The target is a DUF4878 domain-containing protein from unclassified Anaerobiospirillum, possibly a single domain of it.

Target sequence: MLSKFKTLCAGLIMAVTVVACGGGSTPEETAKNYIEAVVASDLEAVVATVNIPDESKREDIKGKLGMLIASFQDKIQKNEGFDKYEIKDVVIKDNEATLTVISTFKNGETNSDDLRLIKVDGKWLINLKRKSSGLFDTRNSAPMEPPAPVEDPQ

Starting minibinder sequence: DDDDDFFPFLLIFYIAKSSSGTKKFDGYTYRFEKEKLKDGRVLAIFYRYDANGKLVDYYYYFYYYPQ

Folding the sequences together gives this model.
């Protein structure tokens, strides 16, 4: 499964550093854990930064986070590599927070992630719930059956 | 207000100008594509395949292109 994790989640879990891997004591710390895990293609570390209030949805959420990692990794490759990130515009109100992660790629292109976080049991976790349905019409009628798979590029 | 995941928003902004891409990691192959429809919406499709090439899951989203 994730036995190939050489430097991050598996090692940290076994070394009792899981708390530092996932939710942090500040929203910024969690955002740092998130972006570093995405850049490292470390799915379990990314999952550890996300609030999963319904455990029956964990596998579905992991699949979606894998697609998010894949999409960001494709963007890294197409922009000649990852350079740096910066966390900006942190706003904290009660147990909720928002912030922006700015990623810079080696060709000078940037990416902006607006993250929402929620404090749970003293730790900040990324909140995946939608807040802006009026800006996007993301409702869809998923097909009853999946489209035919395309050929594996290999 | 829709109470679904925020994934479509994040995924849409991660897909560069390119309308398609493929990445492999952790034993999975991820394929994604984006198509602008005649009515002005965008269709984004995301697929995940296992090591044997079997489709494990997929997601479809319709949205208006961000300005």
């Amino acid at each position: 499964m994730l036995s190939k994790f050489k430097t991050l989640c598996a090692g940290l879990i076994m070394a009792v550093t899981v708390v530092a891997c996932g939710g942090g004591s500040t929203p910024e710390e969690t955002a740092k854990n998130y972006i570093e895990a995405v850049v490292a293609s470390d799915l379990e570390a990314v999952v550890a930064t996300v609030n999963i209030p319904d455990e029956s949805k964990r596998e579905d959420i992991k699949g979606k986070l894998g697609m998010l990692i894949a999409s960001f990794q494709d963007k890294i490759q197409k922009n000649e590599g990852f350079d740096k990130y910066e966390i900006k515009d942190v706003v904290i109100k009660d147990n909720e927070a928002t912030l922006t992660v700015i990623s810079t790629f080696k060709n000078g292109e940037t990416n902006s992630d607006d993250l929402r976080l929620i404090k749970v049991d003293g730790k900040w976790l990324i909140n995946l719930k939608r807040k802006s349905s009026g800006l996007f019409d993301t409702r869809n009628s998923a097909p009853m059956e999946p489209p035919a798979p395309v050929e594996d590029p290999q | 207000d829709d109470d679904d995941d925020f994934f479509p928003f994040l995924l849409i902004f991660y897909i560069a100008k390119s309308s398609s891409g493929t990445k492999k990691f952790d034993g999975y192959t991820y394929r994604f594509e984006k198509e602008k429809l005649k009515d002005g919406r965008v269709l984004a499709i995301f697929y995940r395949y296992d090591a044997n090439g079997k489709l494990v899951d997929y997601y479809y989203y319709f949205y208006y292109y961000p300005q």

All structures described here were modeled, and the effects on binding are computed estimates that no experiment has tested.

The first mutation, F62->K, replaced a binder strand residue that only grazed the target's D137 and T138. The variant ranked about level with the starting design, which remained the running best. K62 formed a hydrogen bond with D137, but between backbones, so the pairing made no evident use of the new charge.

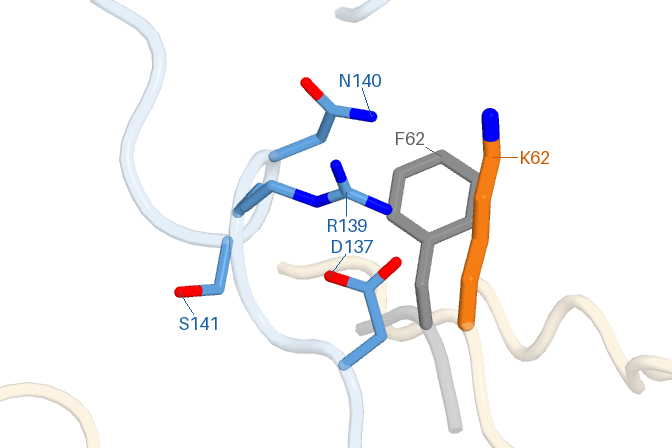
F62->K near target D137, R139, N140 and S141, with the old side chain in gray, the new one in orange and target residues in blue. Dashes in these pictures mark polar contacts in a single prediction; the text counts only contacts that most of the models share.

Y49->L changed a strand tyrosine in faint contact with target V150. The calculation strongly disfavored it, and the complex could no longer be modeled with confidence. So marginal a contact does not explain the result; the ring may have supported the binder's own fold.

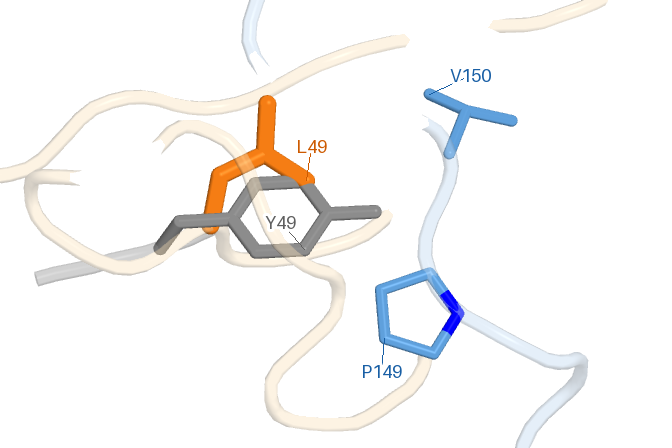
Y49->L, laid onto the earlier design's pose, with target P149 and V150.

In K23->N/F62->Y, the lysine had lain against target A70, Q73 and D74 and hydrogen-bonded to Q77, while the phenylalanine had skimmed D137 and T138. This variant ranked higher and became the running best. N23 kept only the contact with A70, and Y62 reached target M144. The gain could not be assigned to either mutation alone.

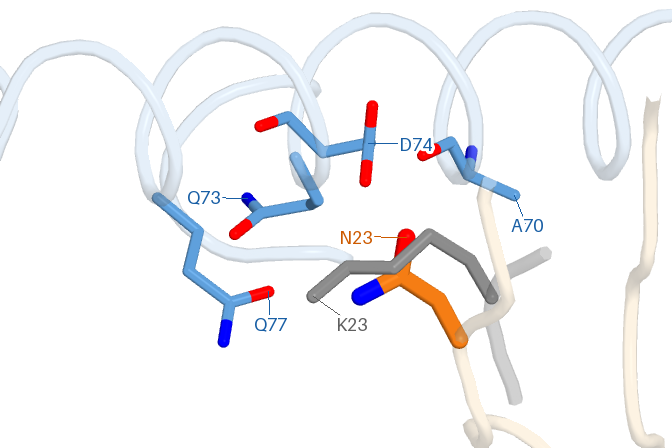
K23->N with target A70, Q73, D74 and Q77.

Y14->L altered a helix residue that hydrogen-bonded to target Y34 and D113 and rested against L68, S71, F72, N111 and D113. The result was a large predicted gain, and the mutation was carried forward. Leucine gave up the hydrogen bonds while retaining L68, S71 and F72. A compact aliphatic group probably fitted this largely nonpolar patch better than the long tyrosine had.

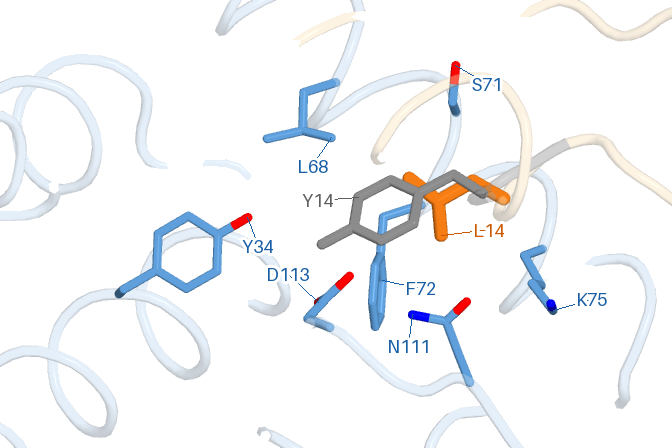
Y14->L amid target Y34, L68, S71, F72, K75, N111 and D113.

L14->F then exchanged that leucine, seated against target L68, S71 and F72, for a ring without a hydroxyl. It ranked far lower, so leucine stayed. Phenylalanine touched the same residues, although elsewhere binder F7 lost target L68. With both aromatics well behind leucine, the difficulty appeared to be the ring's size or shape, and not simply tyrosine's polar tip.

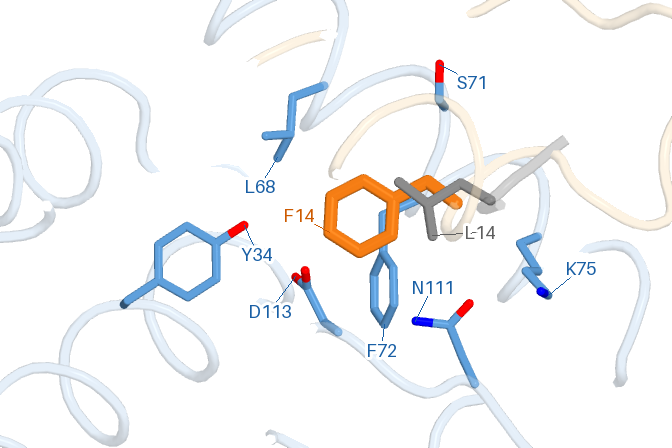
L14->F amid target Y34, L68, S71, F72, K75, N111 and D113.

D26->T replaced a loop aspartate lying against target L43. It was predicted to be severely damaging and gave no reliable binding arrangement. The lost contact hardly accounts for this, but aspartate often stabilizes tight turns that a beta-branched threonine suits poorly.

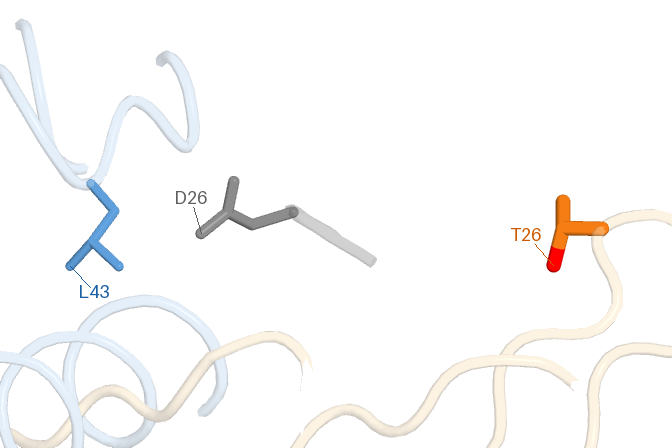
D26->T, laid onto the earlier design's pose, beside target L43.

D2->N/F13->Y/L43->G combined changes at the edge of the interface and away from it. Binder D2 had brushed target K129, F13 had brushed K75 and N111, and the binder's own L43 had no consistent partner. The variant was strongly disfavored. Y13 grazed target S112, N2 and G43 made no lasting contact, and the salt bridge from binder K17 to target E109 disappeared. Glycine may have weakened its strand, though no mutation was tested separately.

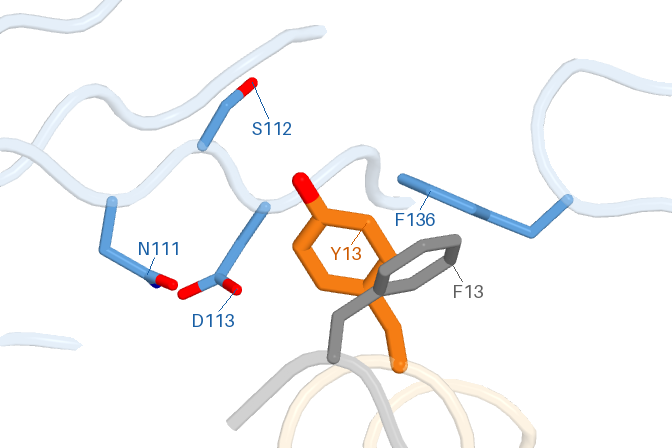
F13->Y with target N111, S112, D113 and F136.

F46->I changed a strand residue whose ring lay on target M67. A large predicted loss followed, with no dependable placement of the binder. Aromatic faces pair well with methionine, and the shorter, branched isoleucine may have been unable to reach it.

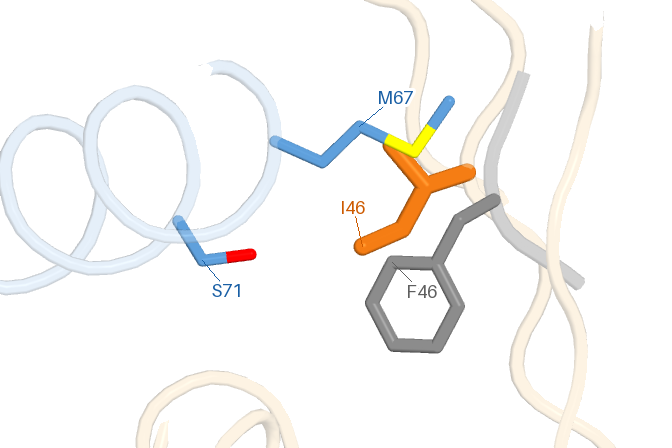
F46->I with target M67 and S71.

Y59->W replaced a strand tyrosine that hydrogen-bonded to target D60 and leaned on K64 and M67. The calculation favored the variant, making it the running best. Tryptophan lost the hydrogen bond but covered G63 as well as K64 and M67. Glycine leaves an open patch on a helix surface, which the broader indole plausibly filled.

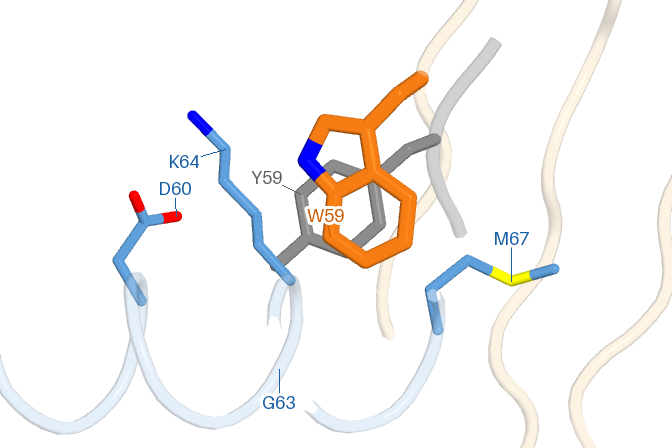
Y59->W with target D60, G63, K64 and M67.

F7->V/L10->Y altered the binder's helix, where F7 had touched target K64 and L10 had touched L68 and D113. The pair ranked lower and was dropped. V7 still met K64, and Y10 lay against L68, L115 and L128, while binder S18 lost its hydrogen bond to target K78. The tyrosine's wider reach did not make the pair advantageous.

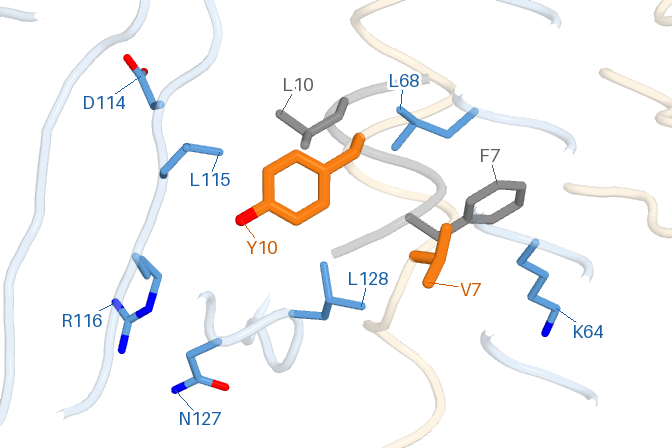
L10->Y and F7->V with target K64, L68, D114, L115, R116, N127 and L128.

F6->Y/L10->Y/L11->P changed the same helix. F6 had contacted target L128, including through a backbone hydrogen bond, L10 had met L68 and D113, and L11 had met M67 and L68. This combination was predicted to be highly damaging. The binder shifted, taking Y6 to target P53, K57, I61 and K129 and leaving Y10 and P11 without regular partners. Proline, which interrupts a helix's hydrogen bonding, was the likeliest cause, although it was not isolated.

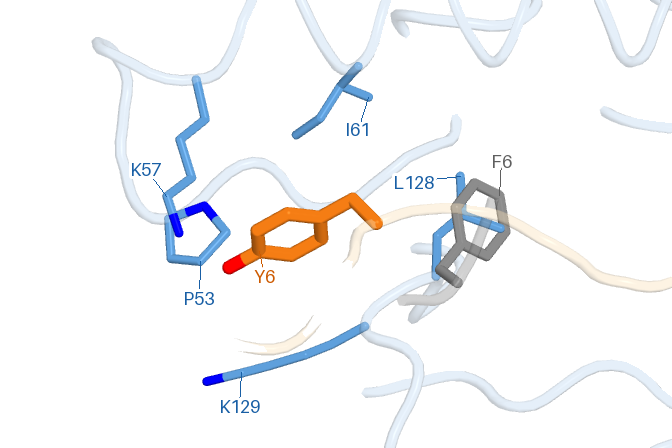
F6->Y, with the old binder laid onto the new pose, near target P53, K57, I61, L128 and K129.

F7->V was next made alone, at the residue adjoining target K64. It was disfavored. Valine preserved that contact, but the hydrogen bond from binder S18 to target K78 was again lost, as was the contact of binder R48 with target G63. The smaller side chain may have seated the helix differently in this background. The earlier loss with F7->V/L10->Y therefore need not have come from the tyrosine.

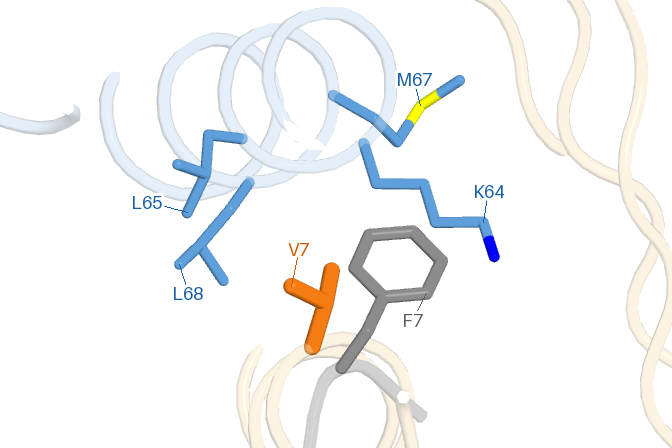
F7->V with target K64, L65, M67 and L68.

Y30->H replaced a strand residue spread over target G66, M67 and A70. The variant ranked far lower, and its position on the target became uncertain. A smaller, more polar ring was probably a poor cover for this shallow, nonpolar stretch of helix.

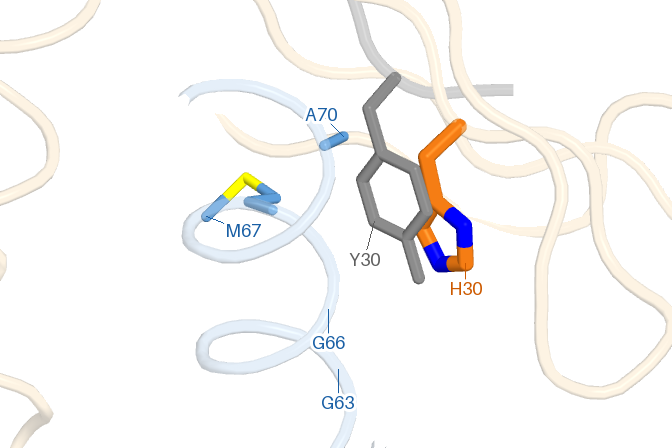
Y30->H with target G63, G66, M67 and A70.

In F25->N/K54->Y, the phenylalanine had rested on target G66, I69 and A70, whereas the loop lysine had no persistent contact. The predicted loss was large, and no trustworthy complex emerged. Placing a polar amide over that nonpolar patch was the more obvious liability, but K54->Y could have contributed.

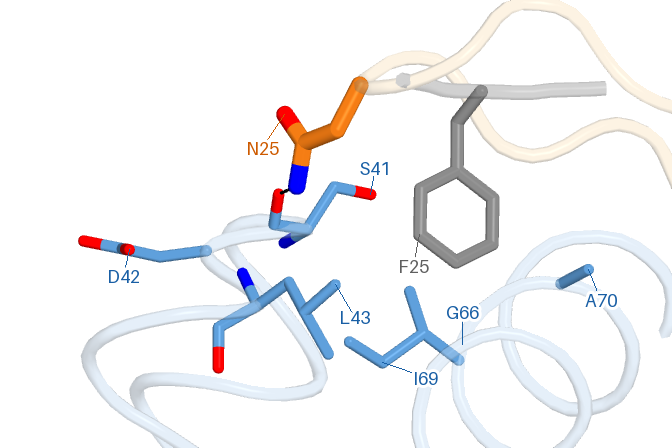
F25->N with target S41, D42, L43, G66, I69 and A70.

S18->L/L55->I changed loop residues, the serine hydrogen-bonded to target K78 and the leucine adjoining P149. The variant ranked lower. I55 retained P149, while L18 only skirted D74 and K78. Leucine cannot reproduce a hydroxyl's hydrogen bond and seemed ill suited to these charged neighbors, though its share of the loss was unresolved.

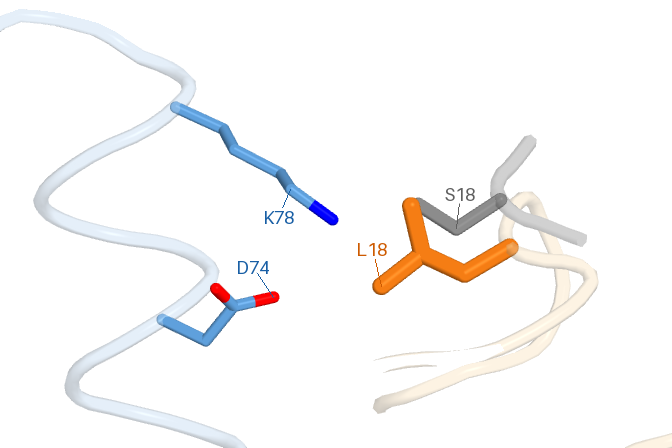
S18->L with target D74 and K78.

F6->Y/F7->V/F25->V replaced the phenylalanines that contacted target L128, target K64, and the G66, I69 and A70 patch, respectively. The combination was predicted to be advantageous and became the running best. Y6 kept L128, added R116 and hydrogen-bonded to the backbone of D114. V7 touched K64 and L128, and V25 retained I69 and A70. Because F7->V alone had been disfavored, the gain presumably depended on one or both accompanying mutations; valine may, for instance, have left room for Y6 to settle. Binder S18 lost its bond to target K78 here too, so that bond was not required for a higher rank.

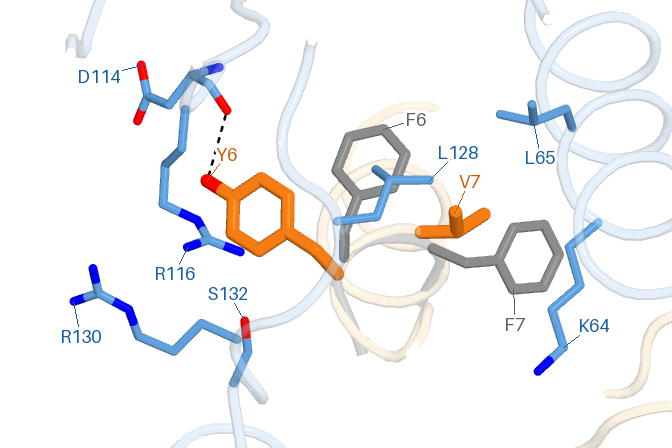
F6->Y and F7->V with target K64, L65, D114, R116, L128, R130 and S132.

Y30->K/D57->G/Y65->K removed a tyrosine that covered target G66, M67 and A70 and now also hydrogen-bonded to the backbone of G63. Binder D57 had no regular partner, and Y65 lightly touched target L135. The calculation strongly disfavored this variant and could not place it reliably. The result was consistent with a need for the tyrosine at position 30, as histidine had suggested, although glycine in a strand could also have harmed the fold.

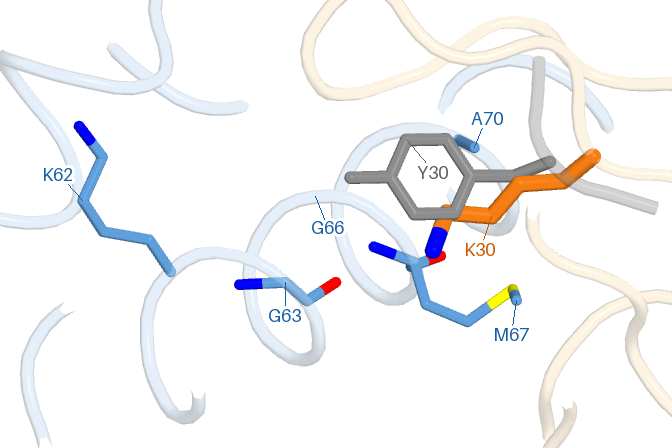
Y30->K, laid onto the earlier design's pose, with target K62, G63, G66, M67 and A70.

V25->A/F46->Y changed the residues facing target I69 and A70 and target M67, respectively. It ranked far below the running best, without a credible docked structure. Alanine may have been too small to cover its patch, or the added hydroxyl may have crowded the target helix.

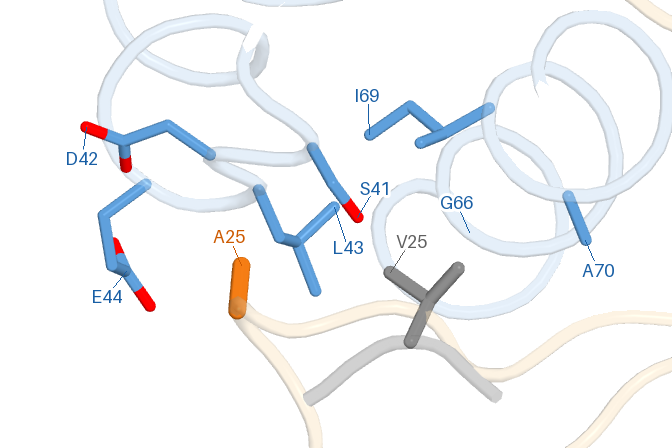
V25->A, laid onto the earlier design's pose, with target S41, D42, L43, E44, G66, I69 and A70.

F32->L/F46->Y/Y60->K altered aromatic residues across the sheet. F32 had touched target D74 and F46 had touched M67, while Y60 had lain on P143 and hydrogen-bonded to the backbones of S141 and A142. The outcome was a large predicted loss. In a shifted pose, Y46 hydrogen-bonded to target M67 and S71, but L32 lost contact, K60 only grazed P143, and binder D4 lost its salt bridge to target K64. The new hydrogen bonds evidently did not offset the other changes.

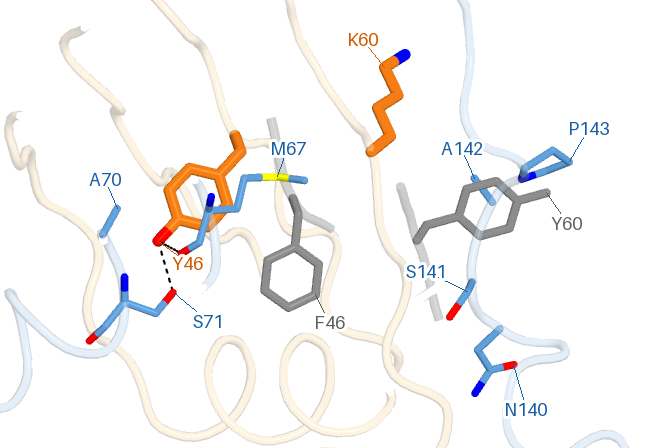
F46->Y and Y60->K with target M67, A70, S71, N140, S141, A142 and P143.

The best design overall carried F6->Y/F7->V/Y14->L/K23->N/F25->V/Y59->W/F62->Y. It ranked far higher than the start, and its interface was modeled with confidence.

Final sequence: DDDDDYVPFLLIFLIAKSSSGTNKVDGYTYRFEKEKLKDGRVLAIFYRYDANGKLVDYWYYYYYYPQ

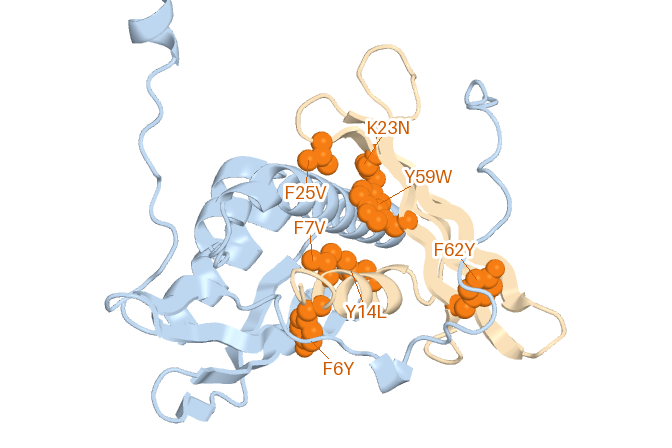
The whole final complex, with the target in pale blue, the binder in pale orange and side chains that differ from the start as orange spheres.

Taken together, the predictions favored close nonpolar coverage of the target helix from G63 to F72, with each side chain sized to its site. On the binder's helix, position 14 preferred leucine to either aromatic tried, and L10 and L11 lay against target L68. On the sheet, the calculation favored tryptophan at 59, tyrosine at 30 and phenylalanine at 46, all around target M67. Position 25, facing target I69 and A70, accommodated phenylalanine or valine, whereas variants with asparagine or alanine ranked far lower.

Around this core, binder Y6 and V7 met target L128, Y60 and Y62 engaged the target's D137 to P143 loop, and N23 hydrogen-bonded to target A70 and Q77. Y6, V7, N23, V25 and Y62 were favored only as parts of combinations. Salt bridges from binder D4, K17 and R41 to target K64, E109 and D137 lined the edge but were never tested directly.

The predictions argued against smaller or more polar replacements for the rings around M67 and, less directly, against proline in the helix or glycine in the strands. They also favored keeping binder D26 and Y49 despite their sparse contacts. Hydrogen bonds alone were a poor guide, since the favored single mutations at 14 and 59 both surrendered them for what appeared to be a better nonpolar fit.